# Building a minibinder against an isochorismatase hydrolase: worked substitutions

## The target and its site

The target is an isochorismatase hydrolase from Synergistales, and the sequence shown may be one domain of it.

Target sequence: MNPQILRPKNTVMLMIDVQEKLLPAIYGKESVELNAKKLIKASQAMEIPLKVTEQYPKGLGTTVPGLAEEISPDDVFEKKAFGCFDEEGFDDFFRCTRRNQVVLFGIESHICVHTTAMQLLERDFEVTVVADGCGSRENGNHEIALRNMSACGVHVLPIESVVYQLIKVSGTPEFKQLLPLFK

The site combines helix residues (Q44, A45, P65, A68, E69, E70, Q177) with loop residues (E20, E47, I71, S72, P73, D74, D75). It offers several acidic side chains, a few nonpolar surfaces at P65, A68, I71 and P73, and a basic residue, K41, close by.

The binder is a minibinder of 91 residues. Its contacts come from a loop around position 25, from helix 2 (positions 30 to 45) and from helix 3 (positions 55 to 62).

Starting design: PEYLERYRDILERLVAAKNSGSFDFASLSREERRLHFGLRQVKLFGPDSEAGREHARRLAARLLADRPDATEGDVERAARQLLYYARRYRQ

The two are predicted to dock like this:
Amino acid sequence: MNPQILRPKNTVMLMIDVQEKLLPAIYGKESVELNAKKLIKASQAMEIPLKVTEQYPKGLGTTVPGLAEEISPDDVFEKKAFGCFDEEGFDDFFRCTRRNQVVLFGIESHICVHTTAMQLLERDFEVTVVADGCGSRENGNHEIALRNMSACGVHVLPIESVVYQLIKVSGTPEFKQLLPLFK
Amino acid sequence: PEYLERYRDILERLVAAKNSGSFDFASLSREERRLHFGLRQVKLFGPDSEAGREHARRLAARLLADRPDATEGDVERAARQLLYYARRYRQ
Repeated sequence: MNPQILRPKNTVMLMIDVQEKLLPAIYGKESVELNAKKLIKASQAMEIPLKVTEQYPKGLGTTVPGLAEEISPDDVFEKKAFGCFDEEGFDDFFRCTRRNQVVLFGIESHICVHTTAMQLLERDFEVTVVADGCGSRENGNHEIALRNMSACGVHVLPIESVVYQLIKVSGTPEFKQLLPLFK
Repeated sequence: PEYLERYRDILERLVAAKNSGSFDFASLSREERRLHFGLRQVKLFGPDSEAGREHARRLAARLLADRPDATEGDVERAARQLLYYARRYRQ
């Protein structure tokens, strides 16, 4: 594992499947939604590209309303595959950002998130998973998935570590915009 | 062009809904959500600031990217619309 610091100009955020019919069953769902919103707001304040996936939205609903209102529809990709790179067109959709550092979050930790993290590592991305921005229906599966991702070379960090690495210094406009989110 | 008039009409309706308290995000079409996002972005960076003006231009260019007949003047007009309505858009 090569220790790297997240840099806004090298980073893209990827939110996986935080949808109306999936999120209610997730252990810690309120924290997952809250932390996802914080990451979306951080991406806006620091001008970091955000990409979003939706699993079969005709059946599972779209991104939850509280998050969807902060997201451009142009940055939403529909899929039926669990690993994002197994869906035709995702590679172009994601690589158009030309970013090498991925901040990954969403649901479920042990299915779409884990498989996508492995696919990203295979493609030479540096991957950071926001542990408290992910979840599974069973917390045990979530914890197993985080341990496995860490063992495979994914940087597994809490949201505050990720956001503070990206901010770098206190007192900046970005810091002032984002500080209220962590109080 | 007709699409610029449609965008202006949508922006006006979004502002009116926010001001009246009748705003319902779930009822918005995809195009309405694109414009909603644009307004929030311009508001975030400040519609009276250079950063806000730059974001409005970039968002306008993105909105018109798939229209081969769009001119630089059309992009500037769309950006001015975003700035105008963002000043009135409540969070």

All structures and outcomes below are computed by a structure prediction model, and no experiment has confirmed any of them. Each candidate is made from the best design so far and compared with it.

## A26R with R40K

Problem: Would A26R and R40K together likely compromise the hold of the binder on the target?

Solution: Unlikely; the predicted hold tightens, and this candidate becomes the best design so far. In the loop, A26 has no lasting contact with the target, whereas R26 forms a salt bridge with the target's E20 and rests against P65. On helix 2, K40 keeps the salt bridge that R40 made with E70. The new charge pairing at 26 is a plausible source of the gain, but the two substitutions are not separated here.

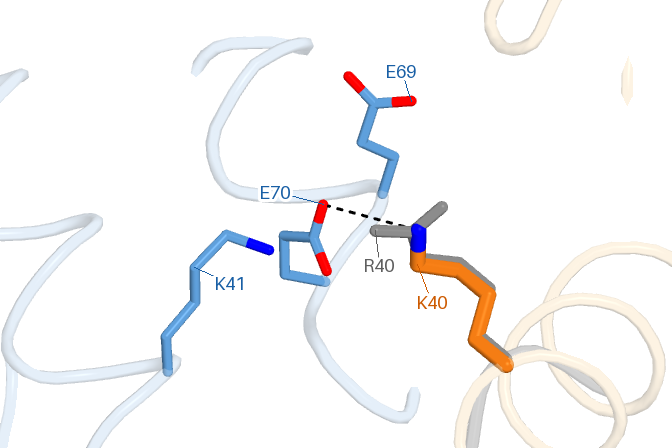
Close-up of R40K, with the old side chain in gray, the new one in orange and the target's K41, E69 and E70 in blue. These views use one predicted model apiece and draw its polar contacts as dashes; the description keeps to bonds found in a majority of the models.

## F45N

Problem: Kindly let me know what you would expect F45N to do to the strength of binding, if anything.

Solution: Probably weaken it, and by a wide margin in the prediction; the best design so far is unchanged. F45, on helix 2, makes only light contact with the target's Q44, A45 and E47. N45 keeps a faint touch on E47 alone, while the binder's Q41 gains an H-bond to Q44. Swapping a large nonpolar ring for a small polar group may cost something, but these contacts do not explain so large a drop.

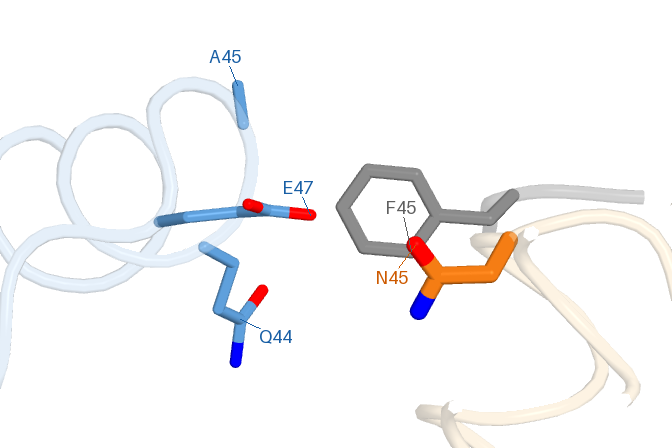
Close-up of F45N beside the target's Q44, A45 and E47.

## R30M with F37L

Problem: Predict the outcome of R30M and F37L, made together, on complex formation with the target.

Solution: Complex formation is predicted to be strongly disfavoured, so the candidate is set aside. Both positions are on helix 2. R30 makes an H-bond to the backbone of the target's P73, lies against that residue and pairs with D74; F37 sits against E70, I71 and S72. With M30 and L37 the model no longer places the binder reliably. The loss of the charge at 30 is a likely contributor, though the pair leaves the blame undivided.

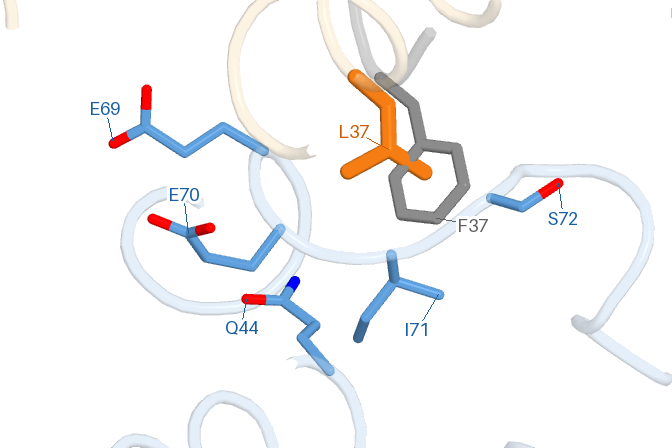
Close-up of F37L, with the target's Q44, E69, E70, I71 and S72 drawn.

## R30Q

Problem: Does R30Q strengthen the binding of the binder to the target?

Solution: No, predicted binding gets weaker, and R30 stays. This candidate tests position 30 alone. Q30 still lies against the target's P73, but the H-bond to the P73 backbone and the salt bridge with D74 are both gone. Glutamine is polar but uncharged, so the likely reason is that it cannot replace arginine's charge pairing with D74.

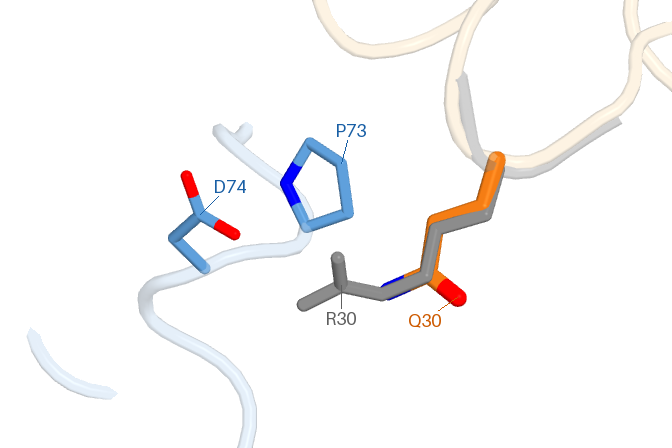
Close-up of R30Q next to the target's P73 and D74.

## R33E

Problem: Say whether R33E hurts or helps the binder's binding to the target.

Solution: It hurts, by a large predicted margin, and the best design so far stands. R33, on helix 2, lies against the target's P73. With E33 the model gives no dependable placement, so there are no new contacts to read. The substitution reverses a charge at a site rich in acids, and repulsion is the probable cause.

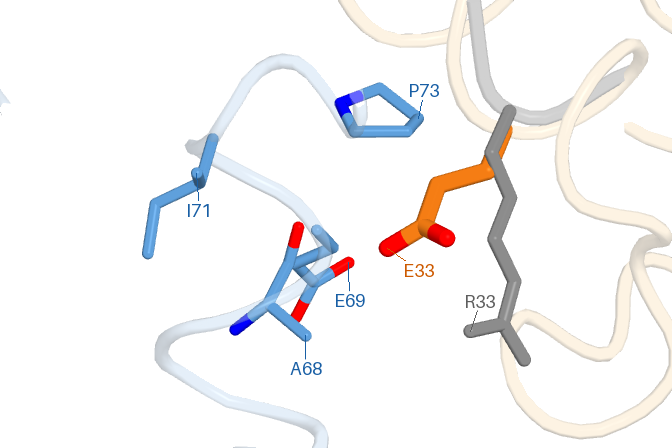
Close-up of R33E, the variant laid onto the earlier design's pose, with the target's A68, E69, I71 and P73.

## F25Y with R30N

Problem: Does the pair F25Y and R30N impair binding of this binder to the target?

Solution: Yes, binding is predicted to be impaired, and neither substitution is kept. In the loop, Y25 holds the contacts F25 made with the target's A68 and E69 and adds an H-bond to the backbone of A68. On helix 2, N30 only grazes P73 and has lost both the H-bond there and the salt bridge with D74. The shorter, uncharged N30 is the likelier weakness, in keeping with R30Q, but the pair does not prove it.

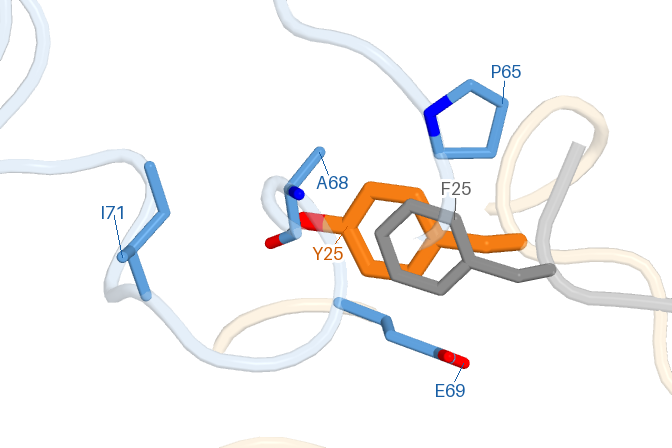
Close-up of F25Y, with the target's P65, A68, E69 and I71 drawn.

## F25L with H55I

Problem: Would F25L and H55I together likely compromise the hold of the binder on the target?

Solution: Yes, likely compromising it severely, according to the prediction; the candidate is dropped. F25 sits in the loop against the target's A68 and E69, and H55, on helix 3, makes an H-bond to E47 and rests on it. The model cannot settle on a pose once both change. I55 is nonpolar and cannot keep the polar link to E47, which may matter, but the share due to L25 is unknown.

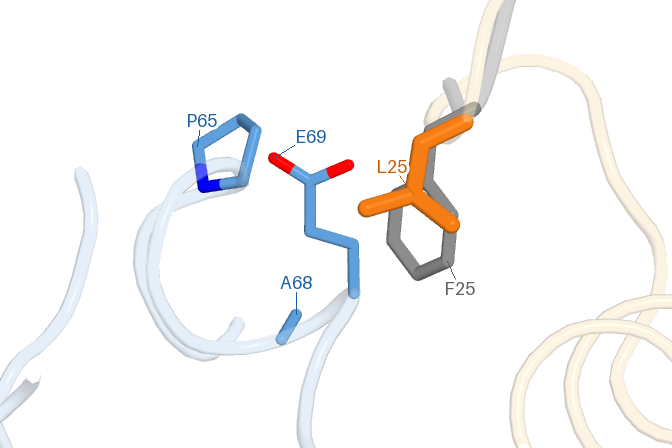
Close-up of F25L, the variant laid onto the earlier design's pose, near the target's P65, A68 and E69.

## R58Y

Problem: Kindly let me know what you would expect R58Y to do to the strength of binding, if anything.

Solution: Probably weaken it, the prediction says, so R58 is retained. R58, on helix 3, forms a salt bridge with the target's E47. Y58 has no lasting contact with the target. The binder's Q41 now makes an H-bond to Q44 and lies against it, yet that does not make up the difference. The simplest inference is that an uncharged tyrosine cannot pair with the acid.

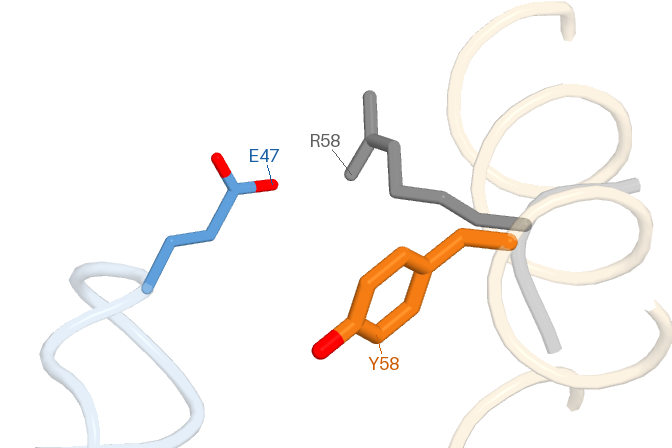
Close-up of R58Y beside the target's E47.

## R26L

Problem: Predict the outcome of R26L on complex formation with the target.

Solution: Complex formation is predicted to be disfavoured, and R26 remains in the best design so far. The loop residue R26 does two things: it pairs with the target's E20 and it rests against P65. L26 keeps the second contact and loses the first. Since the nonpolar contact survives, the missing charge is the likely reason for the decline.

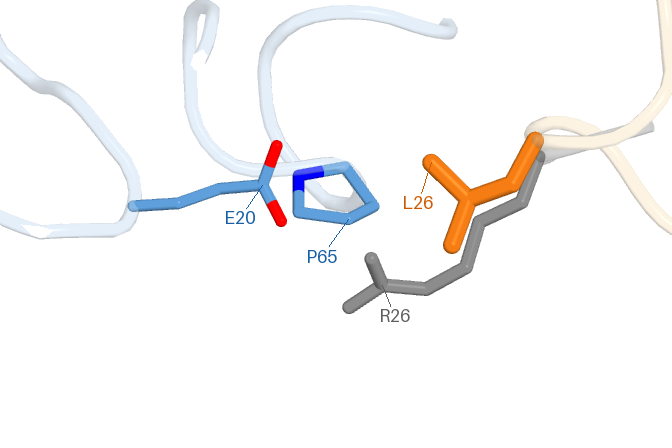
Close-up of R26L, with the target's E20 and P65.

## F25K with F45K

Problem: Does the pair F25K and F45K strengthen the binding of the binder to the target?

Solution: No, predicted binding gets much weaker, and both phenylalanines stay. F25, in the loop, covers the target's A68 and E69, while F45, on helix 2, lightly meets Q44, A45 and E47. With two lysines the model finds no trustworthy pose. Acids lie near both positions, but a positive charge is evidently not enough here; losing two nonpolar rings is a plausible cause, with no way to divide it between them.

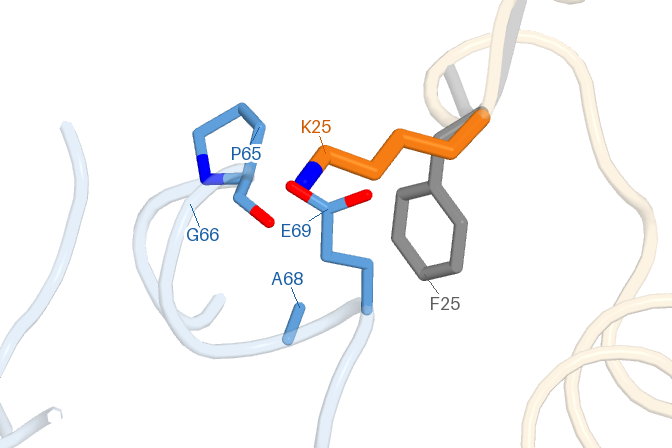
Close-up of F25K, the variant laid onto the earlier design's pose, near the target's P65, G66, A68 and E69.

## F25I

Problem: Say whether F25I hurts or helps the binder's binding to the target.

Solution: It helps, in the prediction, and the candidate becomes the best design so far. I25 keeps the loop's contacts with the target's A68 and E69 and adds P65. Nearby, the binder's F23 now rests against E69 as well. Isoleucine is nonpolar like phenylalanine but more compact, which may let it sit better against this surface.

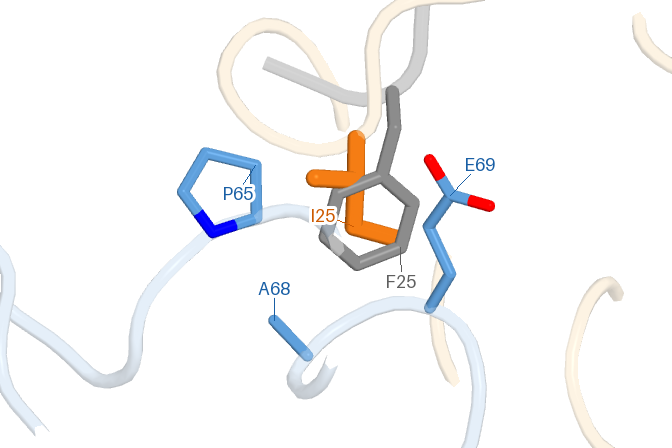
Close-up of F25I among the target's P65, A68 and E69.

## F37D with L44F

Problem: Does the pair F37D and L44F impair binding of this binder to the target?

Solution: Yes, binding is predicted to be badly impaired, and the best design so far is unchanged. Both residues are on helix 2: F37 covers the target's E70, I71 and S72, and L44 lies against Q44. The model offers no reliable pose for the double change. Replacing an aromatic ring with a small charged group at 37 probably contributes, but L44F is never tested alone.

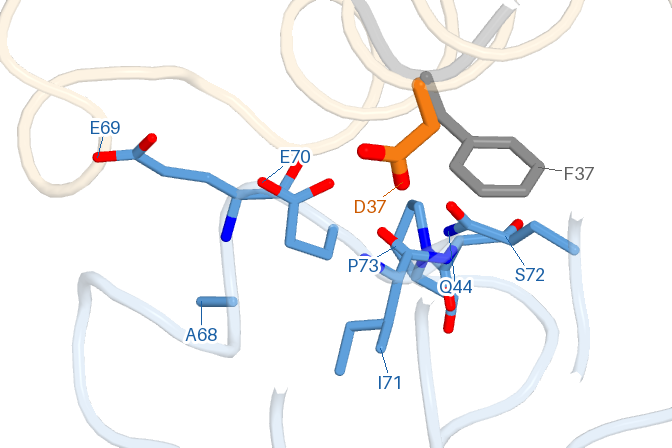
Close-up of F37D, the variant laid onto the earlier design's pose, with the target's Q44, A68, E69, E70, I71, S72 and P73.

## I25M with R26M

Problem: Would I25M and R26M together likely compromise the hold of the binder on the target?

Solution: Yes, likely compromising it heavily in the prediction, so I25 and R26 are kept. In the loop, M25 still meets the target's A68 and E69 but loses P65, while M26 stays against P65 but loses the salt bridge with E20. The binder's H36 gains contact with E69 as F23 gives its own up. The lost charge at 26 fits the result of R26L, though the effect of M25 cannot be separated.

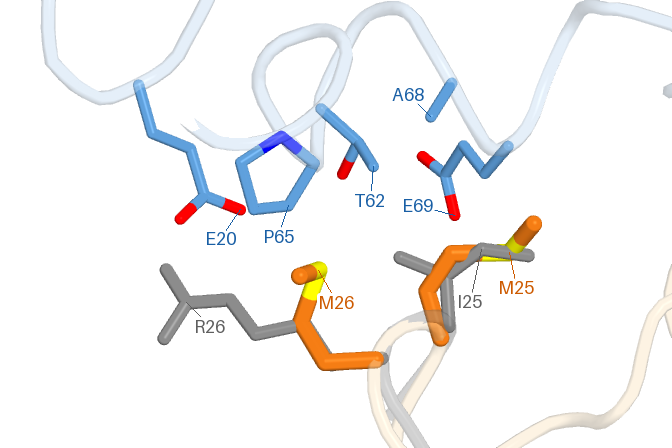
Close-up of I25M and R26M, with the target's E20, T62, P65, A68 and E69.

## H55K

Problem: Kindly let me know what you would expect H55K to do to the strength of binding, if anything.

Solution: Probably strengthen it, by the prediction, and K55 is carried forward in the new best design so far. H55, on helix 3, makes an H-bond to the target's E47 and rests against it. K55 forms a salt bridge with the same residue. Lysine is reliably positive where histidine often is not, so a steadier attraction to the acid is the likely reason.

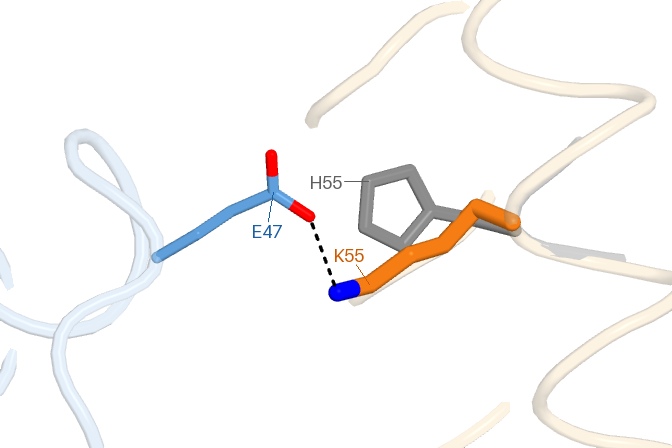
Close-up of H55K next to the target's E47.

## R26A with K40R

Problem: Predict the outcome of R26A and K40R, made together, on complex formation with the target.

Solution: Complex formation is predicted to be disfavoured, and the candidate is not kept. A26 loses everything R26 had in the loop, both the salt bridge with the target's E20 and the contact with P65. On helix 2, R40 keeps the salt bridge with E70 but comes close to the like-charged K41. The binder's K18 gains a salt bridge with E69, while F23 loses its contact there. The vanished charge at 26 is the likelier cause, yet the pair leaves room for doubt.

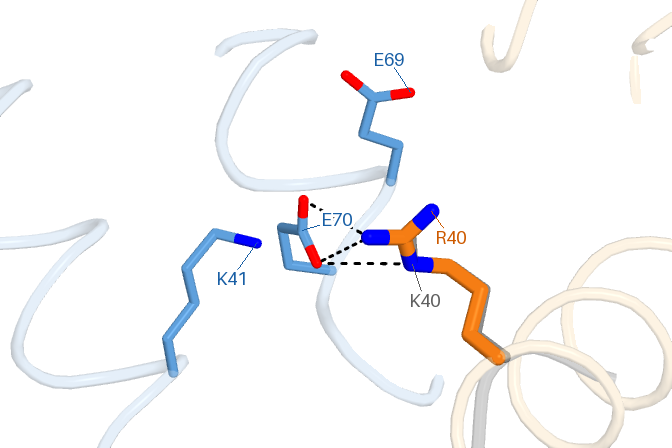
Close-up of K40R, with the target's K41, E69 and E70.

## F37W

Problem: Does F37W strengthen the binding of the binder to the target?

Solution: No, predicted binding gets weaker, and F37 stays. In the best design so far this helix 2 residue touches the target's Q44, E70, I71 and S72. W37 keeps only I71 and S72. Tryptophan is also aromatic, so the likely problem is its greater bulk, which does not seem to suit the space that phenylalanine fills.

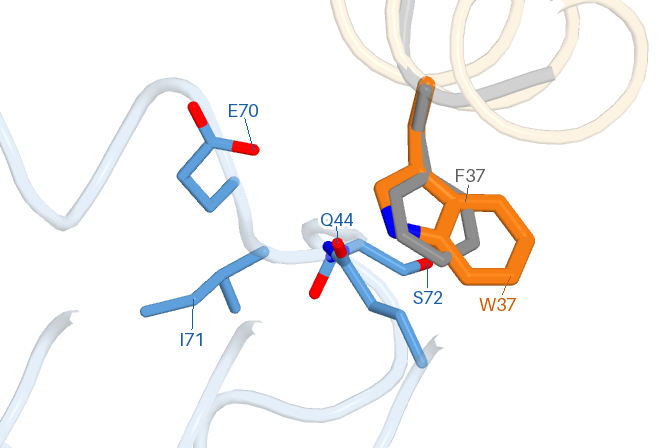
Close-up of F37W, with the target's Q44, E70, I71 and S72 drawn.

## R34P

Problem: Say whether R34P hurts or helps the binder's binding to the target.

Solution: It hurts, by a wide predicted margin, and R34 is retained. R34, on helix 2, lies against the target's P73 and D74 and forms a salt bridge with D74. With P34 the model has no confidence in where the binder sits. Proline removes the charge and also tends to disrupt helices, so either effect, or both, may be at work.

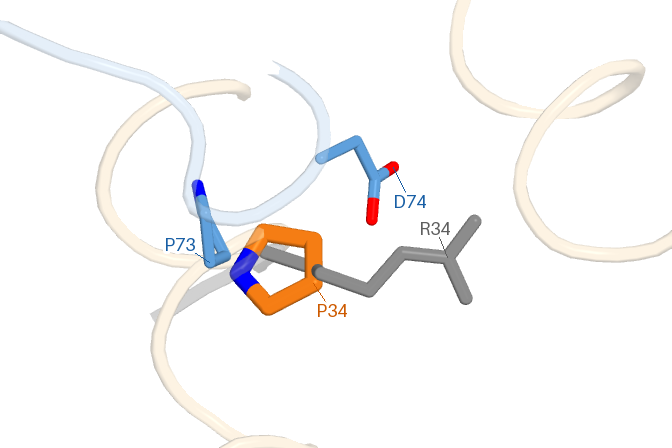
Close-up of R34P, the variant laid onto the earlier design's pose, beside the target's P73 and D74.

## I25W with F37K

Problem: Does the pair I25W and F37K impair binding of this binder to the target?

Solution: Yes, binding is predicted to be severely impaired, and the best design so far holds. I25 fits in the loop against the target's P65, A68 and E69; F37, on helix 2, covers Q44, E70, I71 and S72. Neither replacement is placed dependably. W25 is much bulkier and K37 gives up an aromatic ring for a charge, so either could plausibly do the damage.

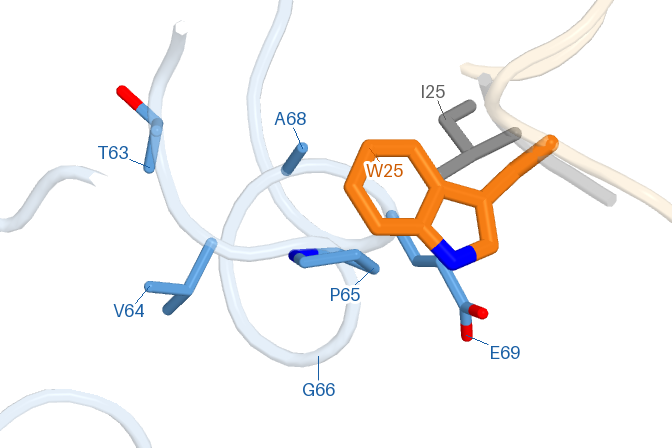
Close-up of I25W, the variant laid onto the earlier design's pose, with the target's T63, V64, P65, G66, A68 and E69.

## The overall best design

The best design overall is the one reached with H55K. It differs from the start by F25I, A26R, R40K and H55K, and it is predicted to bind far better than the starting design.

Final design: PEYLERYRDILERLVAAKNSGSFDIRSLSREERRLHFGLKQVKLFGPDSEAGREKARRLAARLLADRPDATEGDVERAARQLLYYARRYRQ

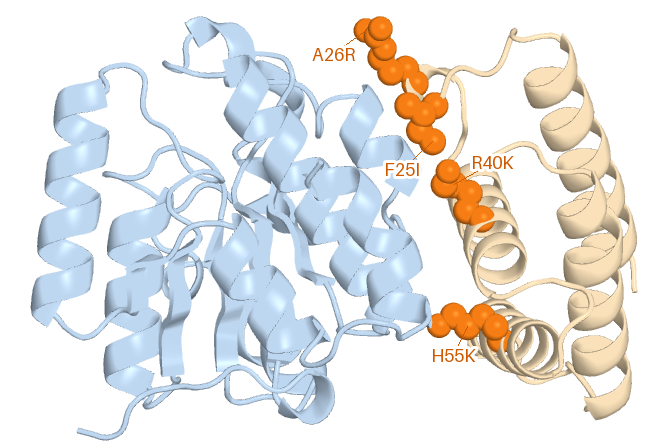
The whole final complex, with the target in pale blue, the binder in pale orange and the side chains that differ from the start as orange spheres.

## What this target wants from a binder

The predictions favor positive side chains facing the target's acids. On helix 2, R30 and R34 both pair with D74, and K40 pairs with E70. On helix 3, K55 and R58 share E47, while R62 reaches D75. In the loop, R26 pairs with E20. The evidence is firmest at 26, 30 and 58, where uncharged replacements made alone are all predicted to be worse. At 40, lysine and arginine both keep the salt bridge, and their difference is never isolated. R62 is never varied.

They also favor nonpolar side chains of the right size. Position 25 does best with isoleucine; methionine, leucine, lysine and tryptophan fail there only alongside other substitutions, so each keeps some doubt. Position 37 calls for phenylalanine: tryptophan alone is worse, and leucine, aspartate and lysine all fail in pairs. F45 is worth keeping, although its modest contacts do not explain why.

What to avoid follows from this: an acid at 33, proline at 34, and the loss of charge at 26, 30 or 58. A positive charge is no cure-all either, since lysines placed at 25 and 45 together, or at 37 beside W25, are predicted to do badly. The predictions favor charge where an acid is there to meet it, and a well-fitted nonpolar side chain at 25 and 37.